The target is phosphohistidine phosphatase SixA from an Acidobacteriota bacterium.

Target sequence: MIELYLMRHGIAADLGEGGVLRDADRPLTLEGRAKLKMAAMGIRQLGLKFNVILTSPLLRARQTAEVIAEVLDLQHKVKIIESLAPGRAFVEGEGKHAEIFLELGAYQFDRALLVGHMPDLSELASYLLTGNRNLNIEFKKGTICAIEVASIPPYGPGLLQWQLTPRQLRLLGKA

Starting minibinder sequence: MADRLSPEDVRELQELLEAFSREIDELLERAFADGASREAVVEAVRELFADQRNVQRAFLRRIREER

The predicted pose of the binder on its target:
């Protein structure tokens, strides 16, 4: 079985804030980074181990992956994949397969963290759970959704293992 | 995908997932109100996740058998 952990990037600066001119260059805020460190302690409390951490190329996603990796001592496991950029997961690739599944196939893992964006993550979670892209799954910034699948690409419905908001994760890390 | 859920089944699953989210919030609220230890909270959360998975498996099994 394969575990996919879908995570939305943390709280990021707005355009114009601190000289930010391009969406792709919006960094995490100081608050966003601090909240992610606390949420990562919750992830550690659950005993989660990732073989790989895959992130969108956008700065706020890369920084999110880096914060999680630092707390879990997995910095060497972070890789950038293009299909996690906004609008890219379901771009049709070779053999009419969605690009996200083609890129995931290039890695060997049984547990992967995928850091990305809304609405892409809701669409991906919906596809993994139902085979359709229309299940509405809320991801607050820093939310993680854990889904078990039999294969990549999936042949049938996966199972939601859990979904935790950043607040729920921080509570688990404090206790 | 050969085993796609119908739109009606997707809506039913949507309702289950929303209920699961509320159950997690309620568990955490009670646990911290009662002053439960970290170990007790983590264990309770893991048990709730297992129950929620079993509800999903029953739901998927029922759909497959009815179709």
């Amino acid at each position: 079985m394969i575990e996919l952990y879908l995570m939305r990037h943390g709280i990021a600066a707005d355009l114009g804030e601190g000289g930010v001119l391009r969406d792709a260059d919006r960094p995490l805020t100081l608050e966003g980074r601090a909240k992610l460190k606390m949420a990562a302690m919750g992830i550690r409390q659950l005993g989660l181990k990732f073989n790989v951490i895959l992130t969108s190329p956008l700065l706020r996603a890369r920084q999110t992956a880096e914060v999680i990796a630092e707390v879990l001592d997995l910095q060497h496991k972070v890789k950038i994949i293009e299909s996690l950029a906004p609008g890219r997961a379901f771009v049709e690739g070779e053999g009419k397969h969605a690009e996200i599944f083609l890129e995931l196939g290039a890695y060997q893992f049984d547990r992967a963290l995928l850091v990305g964006h809304m609405p892409d993550l809701s669409e991906l979670a919906s596809y993994l759970l139902t085979g359709n892209r229309n299940l509405n799954i809320e991801f607050k910034k820093g939310t993680i959704c854990a889904i078990e699948v039999a294969s990549i690409p999936p042949y049938g419905p996966g199972l939601l293992q859990w979904q935790l908001t950043p607040r729920q994760l921080r509570l688990l890390g404090k206790a | 995908m050969a085993d796609r859920l119908s739109p009606e089944d997707v809506r039913e699953l949507q309702e289950l997932l929303e209920a699961f989210s509320r159950e997690i919030d309620e568990l955490l609220e009670r646990a911290f109100a009662d002053g439960a230890s970290r170990e007790a909270v983590v264990e309770a959360v893991r048990e709730l996740f297992a129950d929620q998975r079993n509800v999903q498996r029953a739901f998927l099994r029922r759909i497959r058998e009815e179709r």

Every structure and effect on binding here is a computed prediction, presumably a reasonable guess but not a measurement.

## Variant 1: Q14R

Q: In the binder's first helix, Q14 rests against target L135 and N136 and hydrogen-bonds to the N136 backbone. Does Q14R damage binding?

A: It does; predicted binding suffers. Arginine keeps the L135 contact but loses N136, suggesting that the shorter, neutral amide fits this backbone better. The starting design remains the running best.

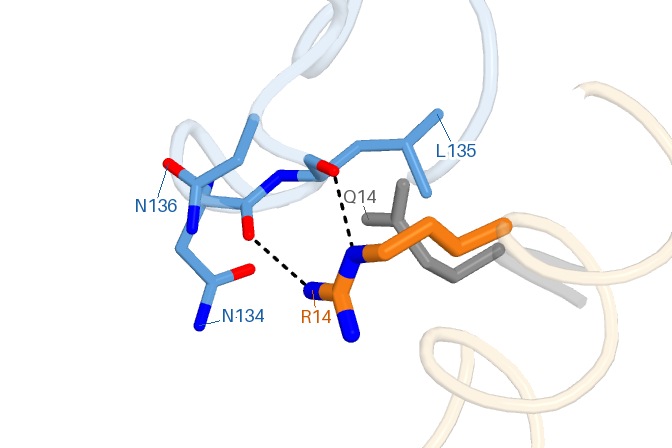
Q14R beside target N134, L135 and N136, with the old side chain gray, the new one orange and target residues blue. Throughout, dashed lines are the polar contacts of just the one model drawn; the text counts only contacts that most of the models share.

## Variant 2: D3S and F49L

Q: Binder loop residue D3 grazes target T130 and Y155 through P157, while F49, in the second helix, lies against W162 and L164. How does D3S with F49L stack up against the running best?

A: Far behind it in predicted binding. S3 grazes only T130, and binder L5 loses its hydrogen bonds to target T130 and N132. L49 keeps both partners but may cover them less well than an aromatic ring. Either edit could be responsible.

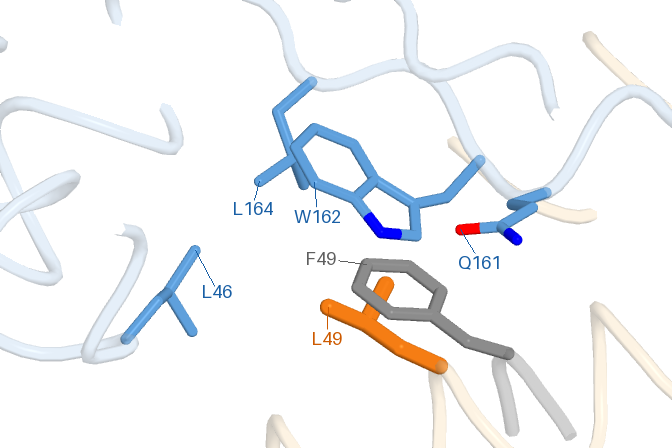
F49L with target L46, Q161, W162 and L164.

## Variant 3: L17K and D25L

Q: Along the binder's first helix, L17 contacts target L160 and D25 hydrogen-bonds to target Q168. How do L17K and D25L rate together?

A: Very harmful, the prediction says. K17 touches I137 and L160, and L25 meets Q168 without a hydrogen bond. Placing a charge among hydrophobic residues and removing a polar bond could both be costly, despite a new salt bridge from binder E29 to target R167.

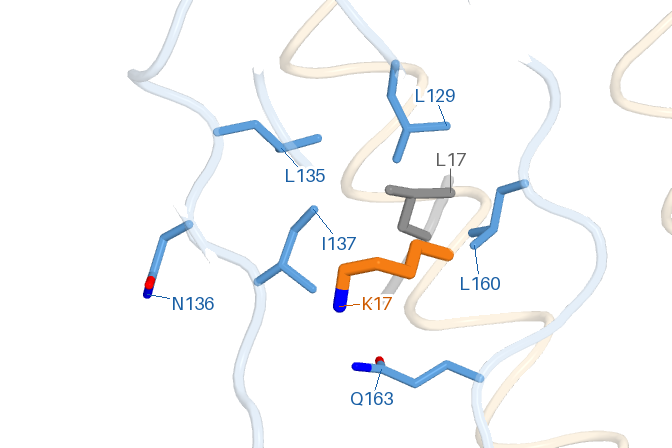
L17K among target residues including L135, I137 and L160.

## Variant 4: L60N

Q: L60, in the binder's second helix, sits against target P157. If only L60N is introduced, how does affinity compare?

A: Predicted affinity is much lower. N60 hydrogen-bonds to the backbone of target G158, but P157 loses contact with both this position and binder L5. The new bond may not repay the cost of pulling an amide out of water.

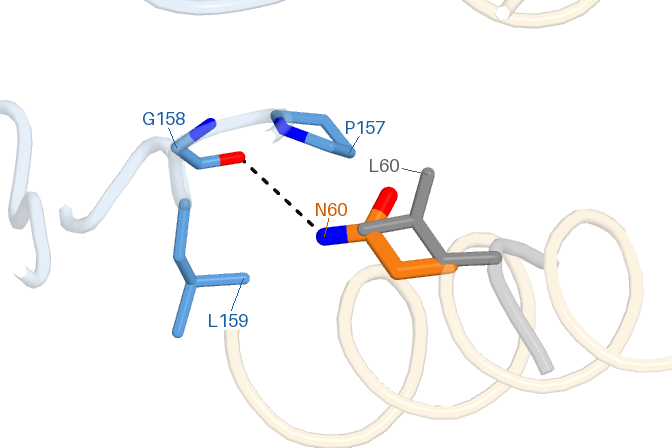
L60N beside target P157, G158 and L159.

## Variant 5: R4M and Q14L

Q: Binder loop residue R4 leans on target G131, and Q14 holds the N136 backbone from the first helix. Could R4M with Q14L boost binding?

A: No, binding is predicted to fall sharply. The binder cannot be placed reliably, so its new contacts are unknown. Leucine's side chain cannot make glutamine's hydrogen bond, a plausible cause, although R4M may contribute.

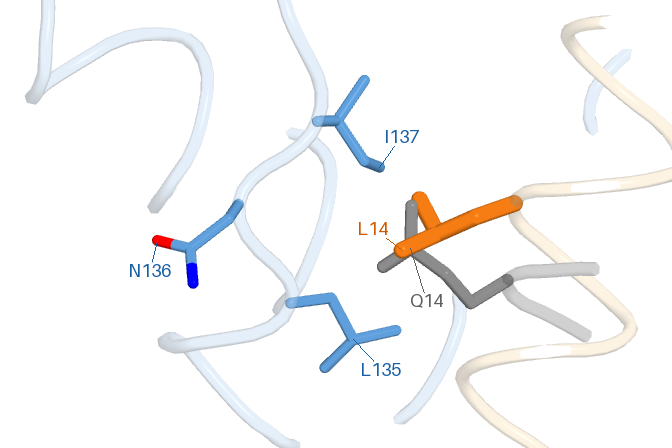
Q14L with target L135, N136 and I137.

## Variant 6: L28Q

Q: L28, in the binder's first helix, presses against target Q168. Would L28Q raise or lower binding?

A: It is expected to lower it greatly. Q28 touches Q168 and L171 and hydrogen-bonds to the Q168 backbone, while distant binder L5 loses its links to target N132 and P157. The position seems to prefer a hydrophobic side chain even when a polar one finds a partner.

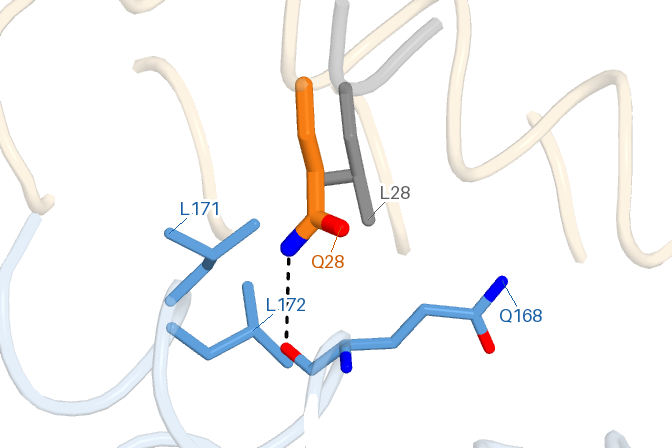
L28Q near target Q168, L171 and L172.

## Variant 7: V10N

Q: V10, early in the binder's first helix, touches target T130 and L135. Does V10N damage binding?

A: It doesn't; predicted binding is about stable. N10 keeps only L135, and binder R4 and L5 lose links to target T130, G131 and N132. Those contacts appear dispensable here, but with no clear gain the edit is not kept.

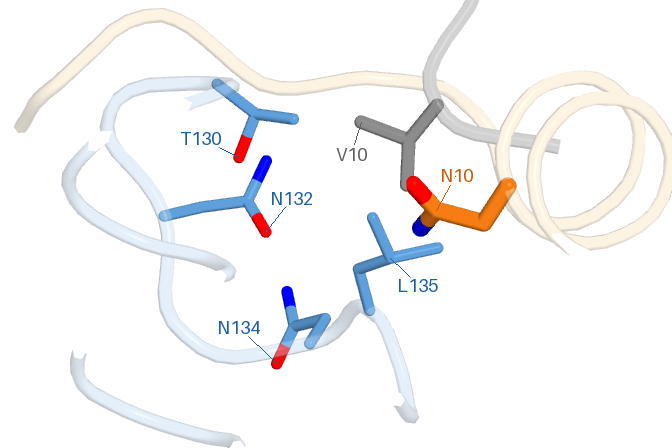
V10N with target T130, N132, N134 and L135.

## Variant 8: V10W and L17F

Q: In the binder's first helix, V10 meets target T130 and L135, and L17 meets L160. How does V10W with L17F compare with the running best?

A: Roughly level in modelled binding. W10 reaches target N132, N134 and L135, and F17 spans L129, L135 and L160. Binder R4 and L5 again lose contacts, perhaps offsetting what the larger rings add. The starting design stays.

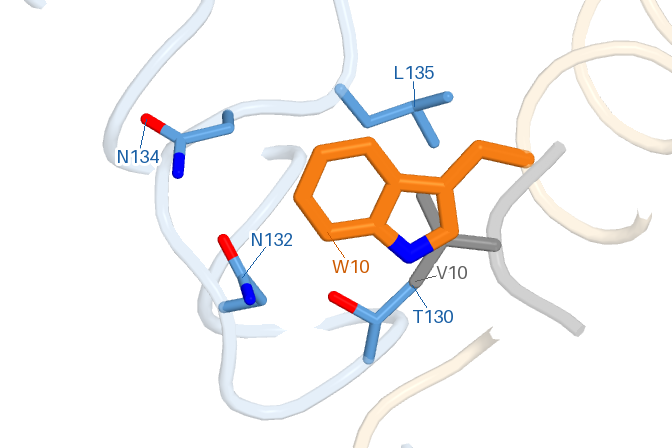
V10W beside target T130, N132, N134 and L135.

## Variant 9: V10F and Q56R

Q: Binder V10 contacts target T130 and L135. Q56, in the second helix, lies along target L159 and L160 and hydrogen-bonds to the L160 backbone. How do V10F and Q56R rate as a pair?

A: Severely harmful to predicted binding, with no trustworthy arrangement of the complex to inspect. Since position 10 has accommodated asparagine and tryptophan, suspicion falls on Q56R disrupting the backbone bond, though neither edit is tested alone.

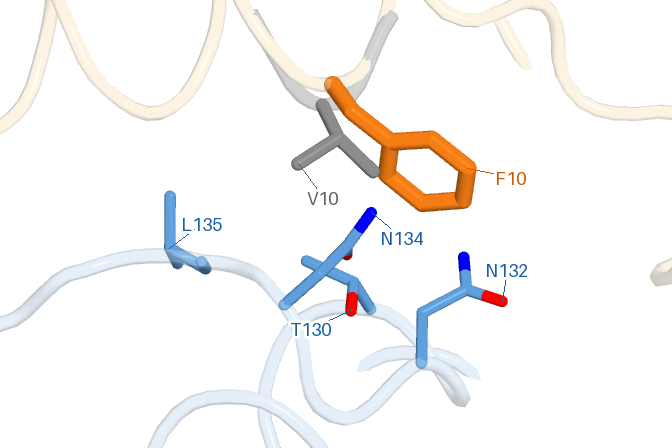
V10F, with the variant laid onto the earlier design's pose, near target T130, N132, N134 and L135.

## Variant 10: A2F

Q: A2, in the binder's opening loop, only brushes target Y155. Imagine changing nothing but A2F. How does affinity compare?

A: Predicted affinity is higher. F2 nestles among target Y127, T130, G131 and P154 through P157, and binder D3 gains a backbone hydrogen bond with Y155, although binder L17 leaves L160. The ring probably fills a hollow that alanine is too small to occupy. This variant becomes the running best.

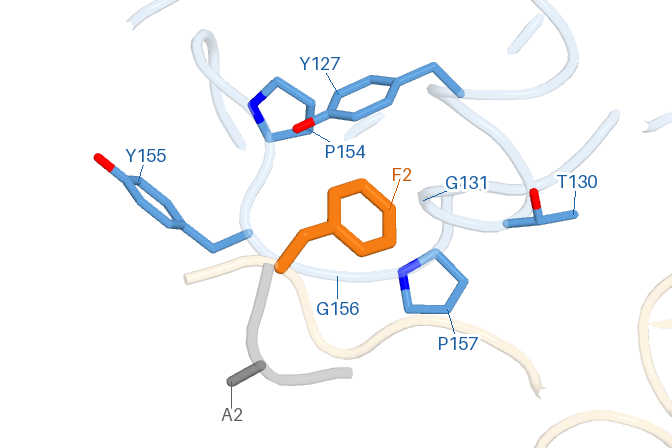
A2F among target Y127, T130, G131 and P154 through P157.

## Variant 11: R4Y and Q56M

Q: Binder R4 now touches target G131 and hydrogen-bonds to its backbone, while Q56 does the same with target L160. Could R4Y with Q56M strengthen binding?

A: No, it is predicted to weaken it. Y4 merely skims T130, and M56 stays against L159 and L160 without the hydrogen bond. Binder D3 and L5 also lose backbone bonds to the target. Missing polar contacts at either site could explain the decline.

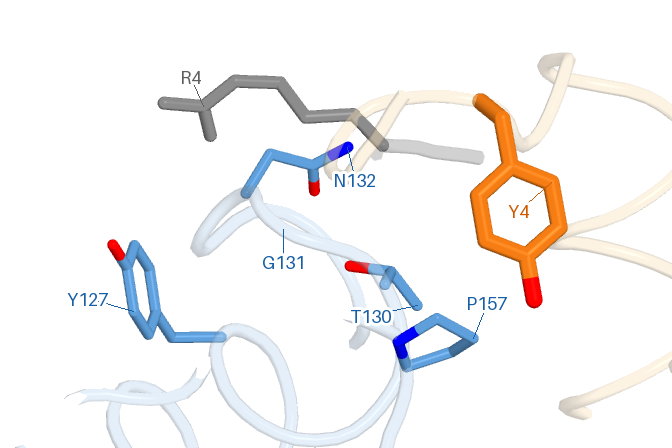
R4Y with target Y127, T130, G131, N132 and P157.

## Variant 12: L13I and F32A

Q: On the binder's first helix, L13 contacts target L135 and F32 covers target L171. Would L13I with F32A raise or lower binding?

A: Lower it substantially, by prediction. I13 still meets L135, but A32 has no lasting partner, and the binder's opening loop loses contacts. Removing the ring from L171 is a plausible cause; isoleucine's branching near the backbone may also suit the helix less well.

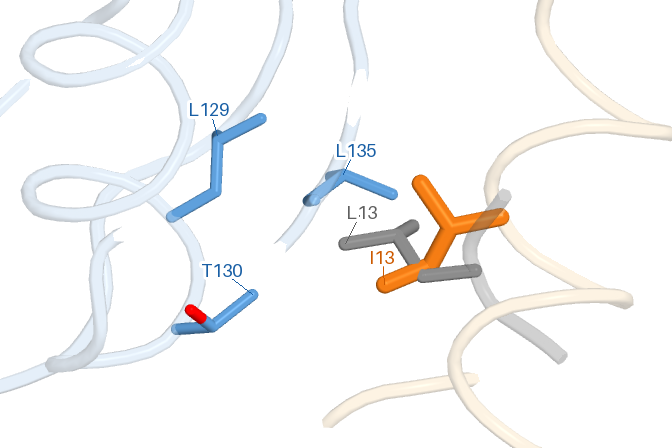
L13I beside target L129, T130 and L135.

## Variant 13: R46Y and R53F

Q: In the binder's second helix, R46 hydrogen-bonds to the backbone of target L46, while R53 touches target L159 and hydrogen-bonds to Q161. Do R46Y and R53F damage binding?

A: They do; computed binding suffers badly. Y46 preserves the backbone bond, and F53 contacts target E148, L159 and Q161 but cannot hydrogen-bond. Losing positive charge, particularly near acidic E148, may matter, but the contacts alone hardly explain so large a drop.

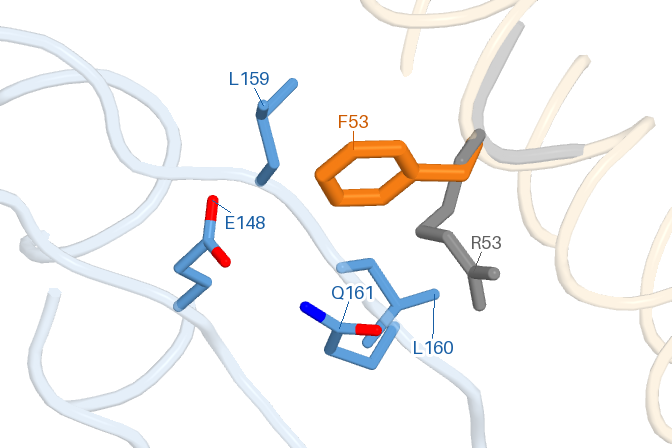
R53F with target E148, L159, L160 and Q161.

## Variant 14: V42A and R57S

Q: Also in the binder's second helix, V42 brushes target Q45 and R57 rests on target L159. How does V42A with R57S stack up against the running best?

A: Far behind it, as modelled. A42 makes only glancing contact with target Q45, L46 and L172, and S57 scarcely reaches L159. Shortening these side chains may loosen the helix's fit, though their separate effects are unknown.

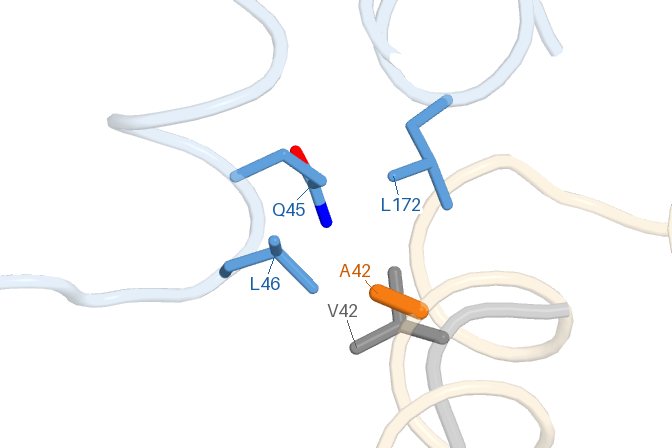
V42A near target Q45, L46 and L172.

## Variant 15: D3P and S21D

Q: Binder loop residue D3 shares a backbone hydrogen bond with target Y155, while S21, in the first helix, has no consistent partner. How do D3P and S21D rate together?

A: Beneficial, according to the prediction. P3 settles against target P157, binder M1 takes over the Y155 backbone bond, and D21 hydrogen-bonds to target Q168. Binder R4 and L5 give up contacts. Proline may stiffen the loop while aspartate secures the helix, but the credit cannot be divided. Both edits join A2F in the running best.

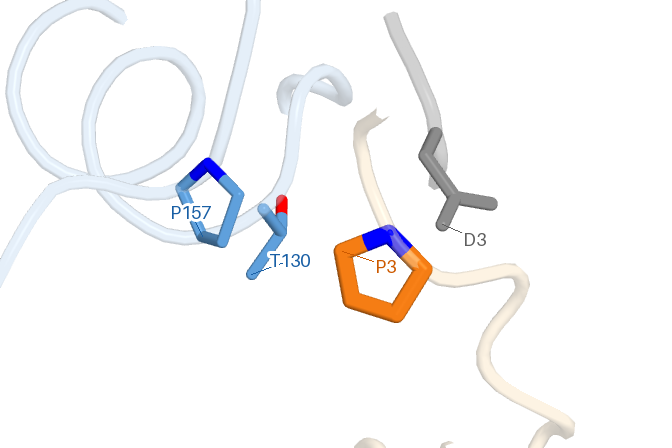
D3P, with the old binder laid onto the new pose, beside target T130 and P157.

## Variant 16: Q14I

Q: Binder Q14 still touches target N136 and hydrogen-bonds to its backbone. With Q14I as the only difference, how does affinity compare?

A: Expected affinity is far lower. I14 just grazes target L135 and I137, binder L13 loses L135, and binder Q56 loses its bond to L160. Alongside the arginine and leucine variants, this suggests that glutamine's amide helps position the binder. The edit is dropped.

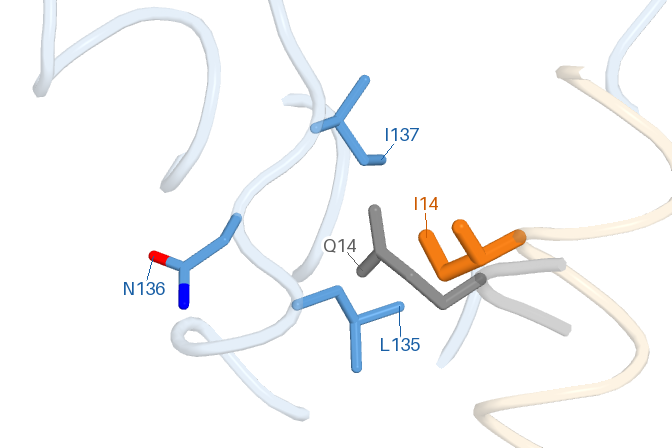
Q14I with target L135, N136 and I137.

## Variant 17: L60N

Q: In the running best, L60 in the second helix no longer has a persistent target contact. Could L60N boost binding in this setting?

A: No, predicted binding again falls steeply, and leucine stays. N60 bonds to the backbone of target G158 as before. Lost P157 contact cannot explain both results; asparagine's weaker helix preference or the cost of burying its amide might.

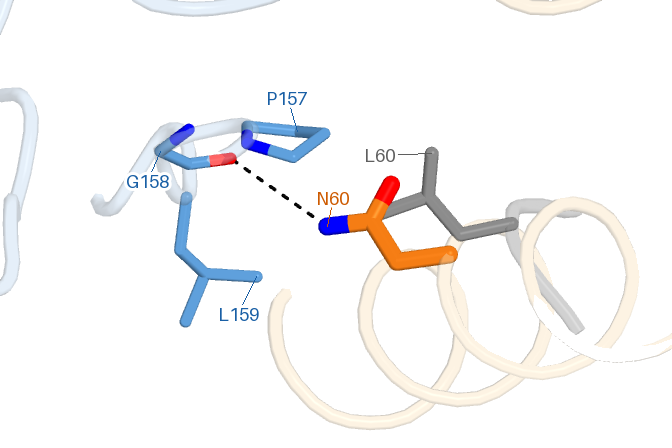
L60N near target P157, G158 and L159.

## What this target wants

The best design overall carries A2F, D3P and S21D. It is predicted to bind far better than the start, with a confidently modelled interface.

Final sequence: MFPRLSPEDVRELQELLEAFDREIDELLERAFADGASREAVVEAVRELFADQRNVQRAFLRRIREER

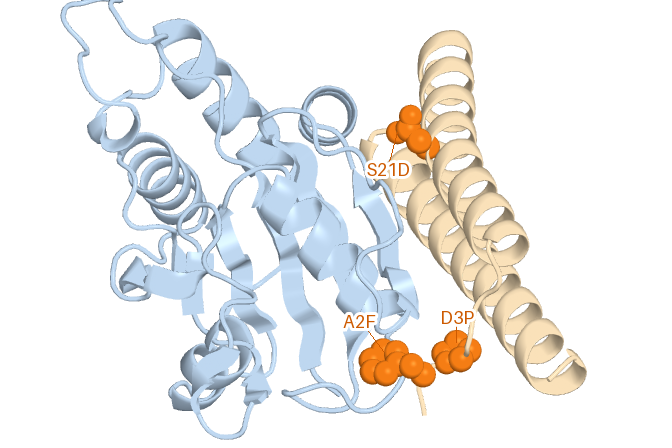
The final complex, with the target pale blue, the binder pale orange and the side chains changed by A2F, D3P and S21D as orange spheres.

In the binder's opening loop, the predictions favor an aromatic ring at position 2, against target T130, G131 and P154 through P157. They also favor proline at 3 together with aspartate at 21, which joins binder D25 in bonding to target Q168.

Along the helices, they favor glutamines at binder positions 14 and 56, bonding to the backbones of target N136 and L160. Hydrophobic contact comes from binder L13 on target L135, L28 and F32 on L171, and F49 on W162 and L164. Binder arginines appear worth keeping at 46, by target L46, and at 53 and 57, along L159. Of these positions, only 14 and 28 are tested by single edits.

Binder position 10 and the backbone bonds of L5 look more forgiving. The predictions argue against replacing Q14, against trading L28 or L60 for an amide even when it gains a hydrogen bond, and, more tentatively, against shrinking F32 or F49 or putting a charge at position 17.